Recognition of a DUF1795 protein by a helical minibinder

The site on the DUF1795 domain-containing protein of Saccharophagus degradans poses a problem of mixed chemistry. Its strands and loops present aromatic and aliphatic side chains among serine and threonine hydroxyls, with charged groups of both signs nearby. A binder must cover the nonpolar surface while compensating any polar group that it deprives of water. Here a 63-residue minibinder meets the site with two helices.

Target sequence: MLRLLGLCIFIAFSPLCWGEPIALADGLMLDAEVAQKHKLTIKMEKVDTFGGLETLVGRVNGRLAYFVSAVPIDQPARKSVLWQRLSAELKRNSDQKRYTLLREGTVASEHAFDVEYKVVDYTQAGTRKIQIYYLLDASKSSYWVTATTVVVPELHATLARTNLLVSLLRPASP

Starting binder: MSKLEKKVEELVDFFAMVYGRKIAHLGDEKLIEKKIREARKKVRKGLRKLLEEEEKKEKEEKQ

Computed backbone of the complex, before any changes:
Amino acid sequence: MLRLLGLCIFIAFSPLCWGEPIALADGLMLDAEVAQKHKLTIKMEKVDTFGGLETLVGRVNGRLAYFVSAVPIDQPARKSVLWQRLSAELKRNSDQKRYTLLREGTVASEHAFDVEYKVVDYTQAGTRKIQIYYLLDASKSSYWVTATTVVVPELHATLARTNLLVSLLRPASP
Amino acid sequence: MSKLEKKVEELVDFFAMVYGRKIAHLGDEKLIEKKIREARKKVRKGLRKLLEEEEKKEKEEKQ
Repeated sequence: MLRLLGLCIFIAFSPLCWGEPIALADGLMLDAEVAQKHKLTIKMEKVDTFGGLETLVGRVNGRLAYFVSAVPIDQPARKSVLWQRLSAELKRNSDQKRYTLLREGTVASEHAFDVEYKVVDYTQAGTRKIQIYYLLDASKSSYWVTATTVVVPELHATLARTNLLVSLLRPASP
Repeated sequence: MSKLEKKVEELVDFFAMVYGRKIAHLGDEKLIEKKIREARKKVRKGLRKLLEEEEKKEKEEKQ
């Protein structure tokens, strides 16, 4: 009896009630205190006036630097098929029906995800787009995580930060 | 078009694509297109506000 009461009091006053996990998508979490430990300045923000669409906003030296959004993959497939679906989407949406692959690689996840990424460059409606696509793959779930930089010349620095951020993403629970 | 407006339009398309993937399961292409159009308006408004606030902070720091 007394031990249970003491535990409840400890939980109520402990840092564990601080820094609630950030949900990027259903079942995909980022622990705010872990992000802070790694010096990531991030906050979930609403990008519409009435809260319909949210994104993770990353800041560097107090300035807006990048956006990160996540979407669960509800029709699973082999990774090569998933990338082929994305490639087809990018070609359909681009002005020249093509895109440039600037970089690709993997991210060593701290958790159960196998992570591949591609950085793409294309034009849509006359506007240049530089986007980083992450395919997060795990036994129970897969996600598209997409990042974009606010300033194109900062792509290398943004990629390093978003790779770090993605490495820290975890499933909500078994 | 100003630098601010150009960046707003660049980012609107990013979020439109993200939103489109989130609602792809609806399966009705006409409905999806309508929802994306509505989302674009709201996202444009929110992004303009956010980027205007950033620009204001930058000017205050230079003074």

Nothing here is measured in a laboratory: every structure is predicted, and every outcome is a computed judgement of the interface. Each candidate is made from, and compared with, the best design so far, called the reference. Substitutions are always in the binder, and target residues are identified as such.

Candidate 1. L11Q, in the first helix, comes out far behind the starting design in the prediction. L11 rests against target F67, an aliphatic side chain on an aromatic ring. Glutamine puts an amide there, which probably pays for losing water without finding a partner. The candidate has no reliably predicted placement, so this explanation rests on the old contact alone.

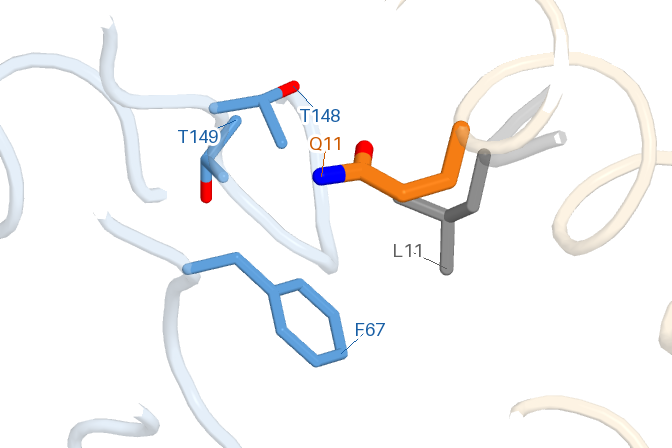
L11Q laid onto the earlier pose near target F67, T148 and T149, with the old side chain gray, the new one orange and the target's residues blue. Here and below, any dashes link polar atoms that lie close in one sampled model; only those that persist from model to model count as bonds in the text.

Candidate 2. With K7Y, the prediction puts the design behind the reference. K7, a turn earlier in the same helix, lies against V150 in a target loop. A flexible lysine may follow that loop more easily than a rigid ring can, although the new complex is too uncertain to show what the tyrosine does.

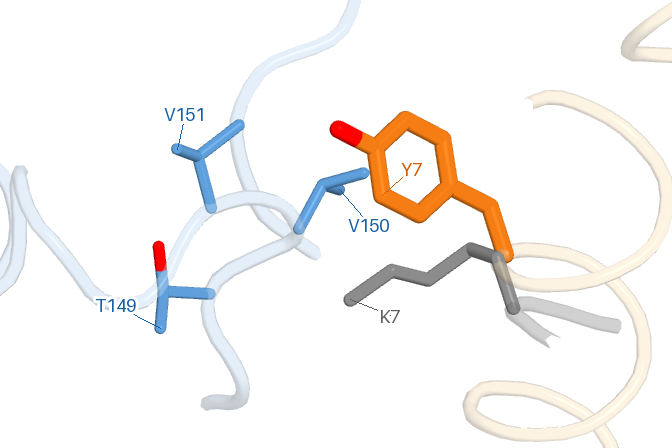
K7Y beside target T149, V150 and V151.

Candidate 3. V18L comes out behind. V18 sits in the first helix against S69, a small polar residue on a target strand. Leucine extends farther without offering the hydroxyl a partner, which may be a poor match. No dependable arrangement emerges in which to check this.

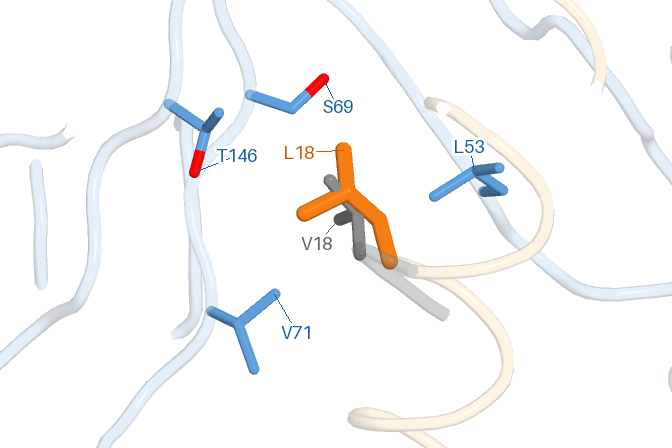
V18L among target L53, S69, V71 and T146.

Candidate 4. M17K and K42L, one in each helix, together fall far behind in the prediction. In the reference, M17 touches target E89, and K42 lies against target D48 and F50. The pair removes a positive charge near one acid and adds one near another, yet the binder is no longer placed with confidence. Either substitution could be responsible.

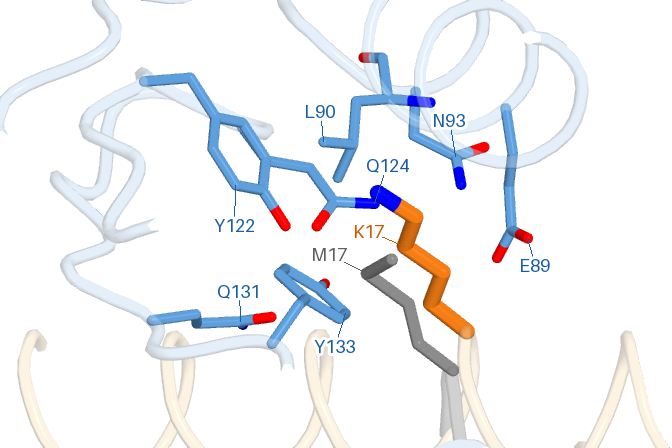
M17K laid onto the earlier pose near target E89, Y122, Q124, Q131 and Y133.

Candidate 5. K7L with E10Q comes out behind the reference. K7 contacts target V150, while E10 meets target T127 and has a backbone hydrogen bond to target K129. Both charges are removed, and the resulting geometry is uncertain. Together with K7Y, this suggests that lysine suits position 7, but E10Q may contribute to the loss.

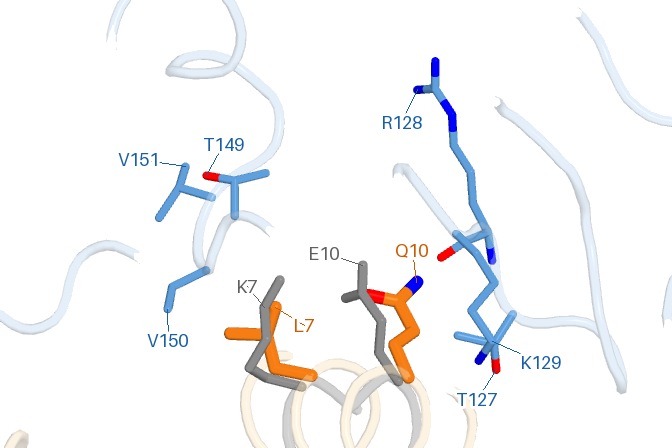
K7L and E10Q laid onto the earlier pose near target T127, K129 and V150.

Candidate 6. R21K comes out level in the prediction and is not kept. Like arginine, lysine at this first-helix position lies against target V71 and forms a salt bridge with target E89. A few contacts shift elsewhere, but either long, positive side chain appears able to do the local job.

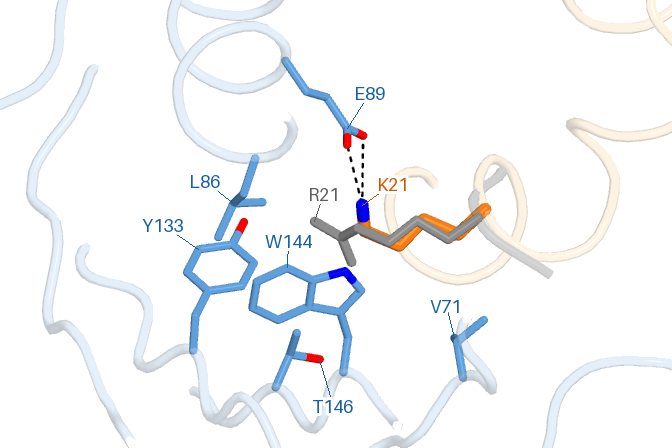
R21K with target V71, E89, Y133 and W144.

Candidate 7. K22D leaves the design far behind. K22 reaches from the first helix to target L53 and V71, a reminder that much of a lysine is hydrocarbon. Aspartate is short and would hold its charge close to these nonpolar residues. With no trustworthy model of the complex, lost reach cannot be separated from reversed charge.

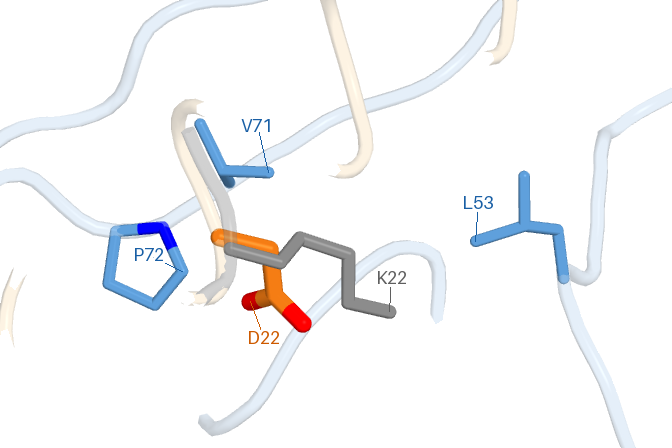
K22D near target L53, V71 and P72.

Candidate 8. V18Q combined with L50I finishes level with the reference. Q18 retains the contact with target S69, reaches target L53 and V71, and hydrogen-bonds to target S69 and T146, as leucine could not. In the second helix, I50 only grazes target V47 and L64, whereas L50 rests on target L64 and F67. A gain may be cancelling a loss, or both changes may be neutral. Neither is carried forward.

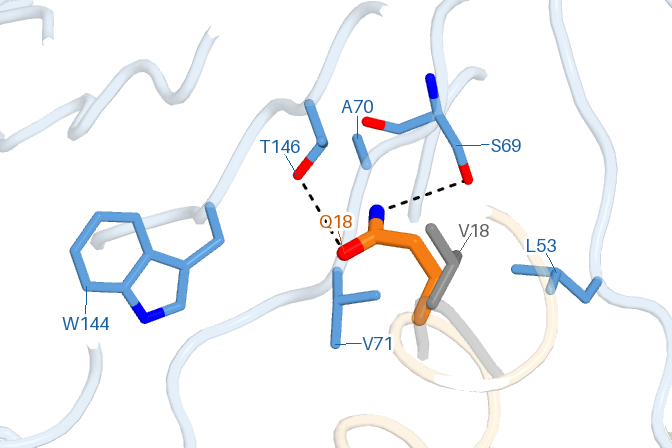
V18Q among target L53, S69, V71 and T146.

Candidate 9. F14Y comes out ahead in the prediction and becomes the reference. The ring, in the first helix, stays over target T146, A147 and T148, and exchanges a contact with target Q131 for one with target F67. Tyrosine also hydrogen-bonds to the target backbone at S69 and T146 and to the side chain of that serine. The likely advantage is that one added hydroxyl satisfies polar groups on the strands while the ring goes on covering them.

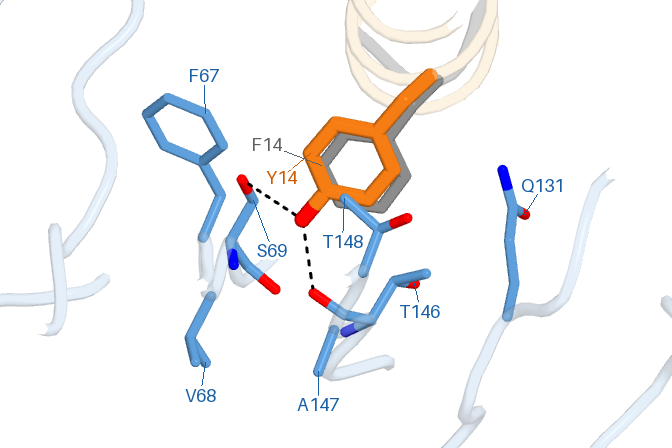
F14Y with target F67, S69, T146, A147 and T148.

Candidate 10. D13E and A39F together move ahead of the reference, and both are kept. In the first helix, E13 still touches target K129 but lacks the salt bridge made by D13. In the second, A39 touches target F50, whereas F39 covers G51 and L53 on the same loop. Broader nonpolar coverage is a plausible source of the gain, though neither substitution is tested alone.

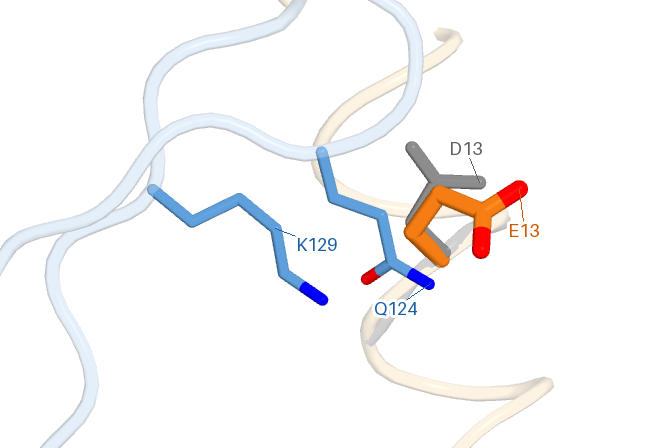
D13E beside target Q124 and K129.

Candidate 11. The prediction places V43E with E54M, both in the second helix, far behind. V43 lightly brushes the target loop from D48 to G51. E54 forms a salt bridge with target R59, touches target L64 and hydrogen-bonds to its backbone. Methionine's side chain cannot replace those polar links, and E43 would bring an acid near target D48. Both are possible costs, but the binder's position is unresolved.

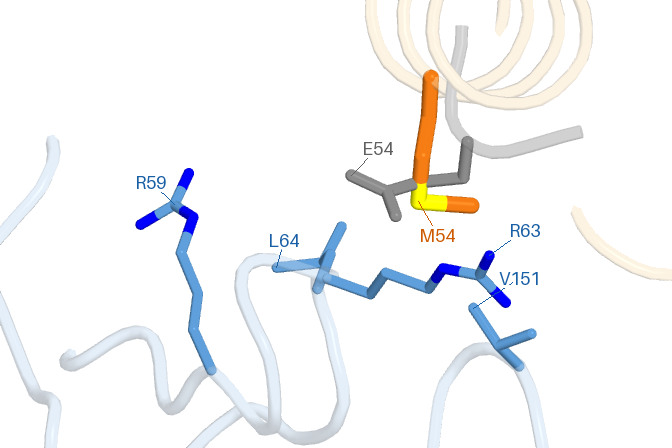
E54M near target R59, R63, L64 and V151.

Candidate 12. E58L comes out level, and the reference stands. Late in the second helix, E58 lies along target R63 and pairs with its charge. Leucine preserves the contact without the salt bridge. That ion pair seems to add little, as is common where water competes for both partners.

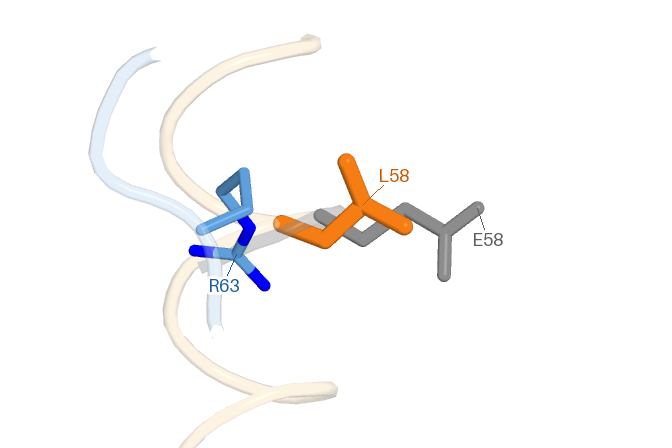
E58L beside target R63.

Candidate 13. E54K with E61I ends far behind in the prediction. K54 still touches target L64, but loses the hydrogen bond to its backbone and the salt bridge with target R59. I61 has no persistent contact, where E61 only skims target R63. Position 54 is the likelier cause, since it gives up more and brings a positive charge toward two target arginines, but the pairing prevents a firm assignment.

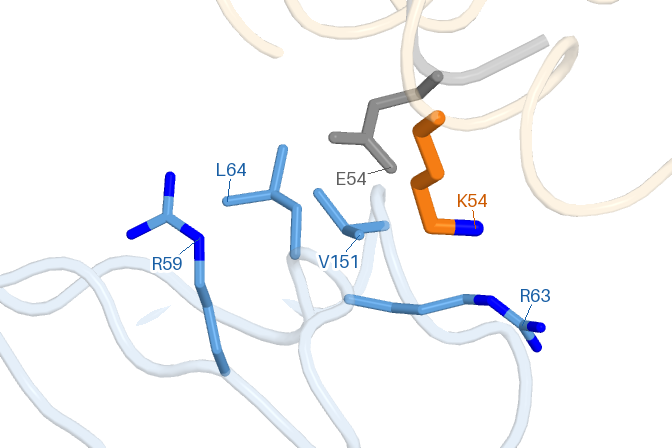
E54K near target R59, R63, L64 and V151.

Candidate 14. M17L with L47V comes out behind. In the current reference, M17 rests on target Y133 and T146, while leucine makes only glancing contacts nearby. In the second helix, shortening L47 to valine removes its contact with target F50. Looser packing at either site could explain the result.

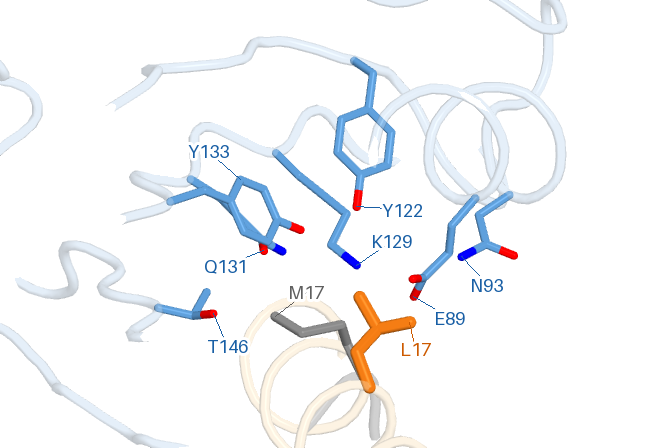
M17L among target E89, Y122, Q131, Y133 and T146.

Candidate 15. L11W and M17N together fall behind the reference. W11 keeps target F67 and spreads onto target T148, T149 and V150, while N17 trades methionine's packing for a hydrogen bond to target Q124. Elsewhere, binder Y14 loses its hydrogen bonds to target S69, and binder K7 leaves target V150. The new contacts may come at the price of shifting the helix away from more useful ones.

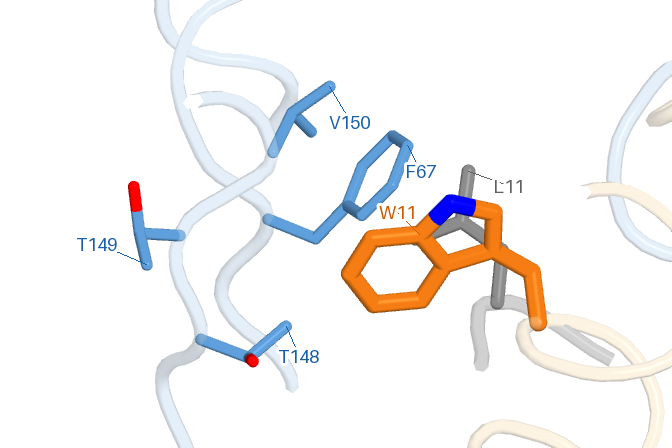
L11W with target F67, T148, T149 and V150.

Candidate 16. M17G with E61D comes out ahead in the prediction, and both enter the reference. G17 gives up the packing on target Y133 and T146 and scarcely meets target E89, and D61 loses a faint contact with target R63. These local changes do not explain a gain. However, binder E13 now touches and hydrogen-bonds to target Q124 and gains a backbone hydrogen bond to target K129. Removing the methionine may let the first helix settle differently, although a contribution from E61D cannot be excluded.

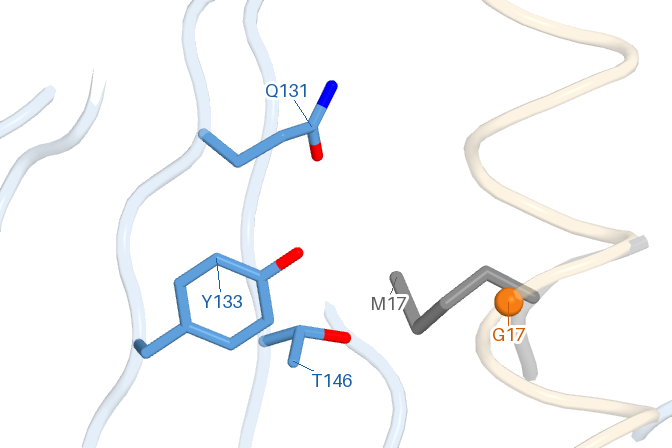
M17G near target Q131, Y133 and T146.

Candidate 17. E54H runs level with the reference and is not adopted. Histidine gives up the salt bridges that E54 now makes with target R59 and R63, but lies against target R63, L64 and V151 and keeps the hydrogen bond to the target backbone at L64. Read alongside the methionine and lysine candidates, this suggests that the hydrogen bond matters more than a negative charge.

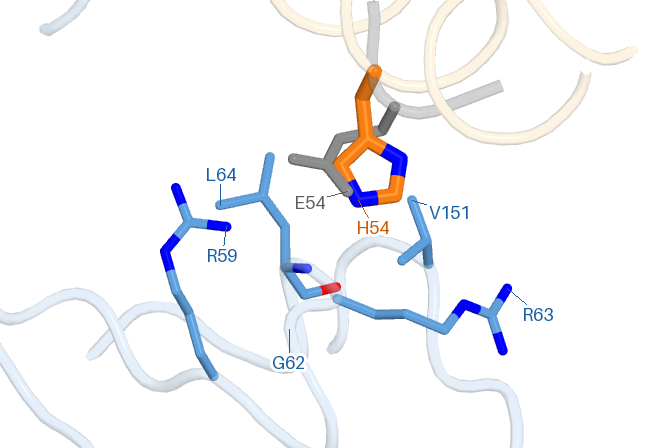
E54H with target R59, R63, L64 and V151.

Candidate 18. Y14F with R21L puts the design behind in the prediction. F14 maintains the ring packing but loses the hydrogen bonds to target S69 and T146. L21 still touches target V71 and W144 but cannot form arginine's salt bridge with target E89. The result agrees with the earlier gain from F14Y, though the two losses cannot be weighed separately.

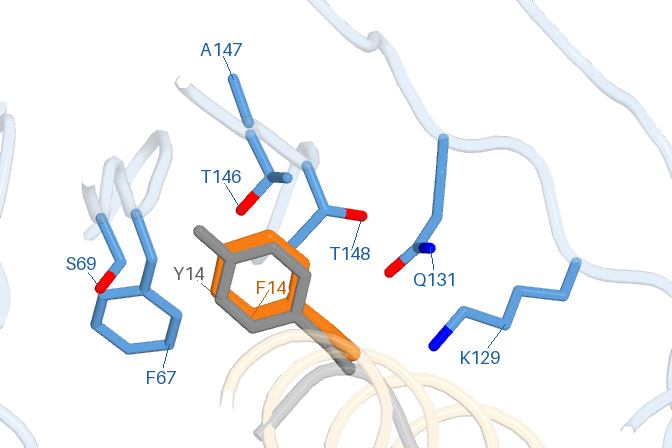
Y14F among target F67, S69, Q131, T146 and T148.

Candidate 19. F15L with H25E, both in the first helix, comes out behind. F15 spans target F50, L53, T55 and F67, of which leucine reaches only the first two. H25 is in marginal contact with target D74, and glutamate sets a like charge beside that acid. Reduced coverage and repulsion are both reasonable explanations.

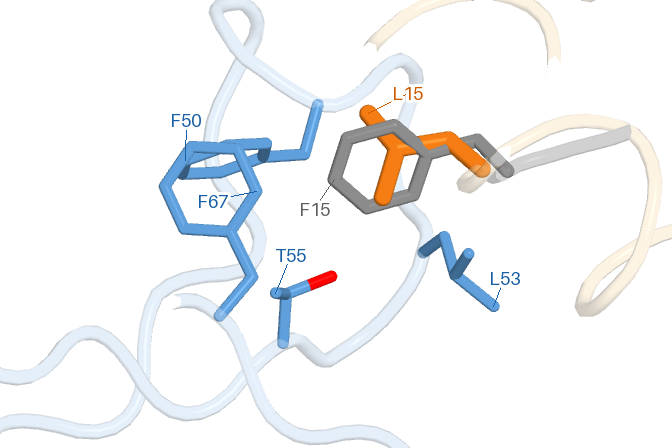
F15L with target F50, L53, T55 and F67.

The best design overall is candidate 16, which carries D13E, F14Y, M17G, A39F and E61D. It comes out far ahead of the starting design, with a confidently predicted interface.

Final binder: MSKLEKKVEELVEYFAGVYGRKIAHLGDEKLIEKKIREFRKKVRKGLRKLLEEEEKKEKEDKQ

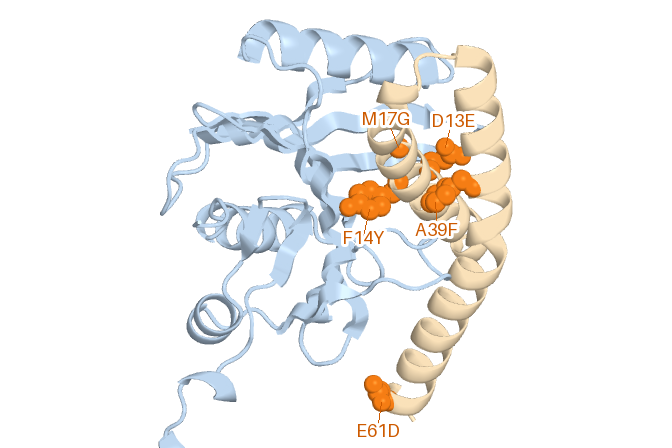
The final complex, with the target pale blue, the binder pale orange and the side chains that differ from the start as orange spheres.

The predictions favor a first helix that combines nonpolar coverage with well-placed polar groups. The clearest case is tyrosine at binder position 14, whose ring covers the target strands while its hydroxyl bonds to target S69 and T146. Around it, the favored design has leucine at 11 against target F67, phenylalanine at 15 across target F50, L53 and F67, and a compact valine at 18, where glutamine is tolerated in one pairing. Lysines at 7 and 22 reach nonpolar target surface, and either arginine or lysine at 21 pairs with target E89. Glutamate at 13 and glycine at 17 are favored too, though only as parts of double substitutions.

On the second helix, binder F39, V43, L47 and L50 cover the target loop around F50, with the evidence again coming from paired changes. Position 54 appears to need a side chain that can hydrogen-bond to the target backbone at L64, as glutamate and histidine do, whereas the salt bridge at 58 is dispensable.

The predictions disfavor glutamine at 11, tyrosine at 7, leucine at 18 and aspartate at 22. With less certainty, they also argue against smaller side chains at 15 and 47, acids near target D48 or D74, and methionine or lysine at 54. Added contact appears most useful when it leaves the hydrogen bonds of binder Y14 intact.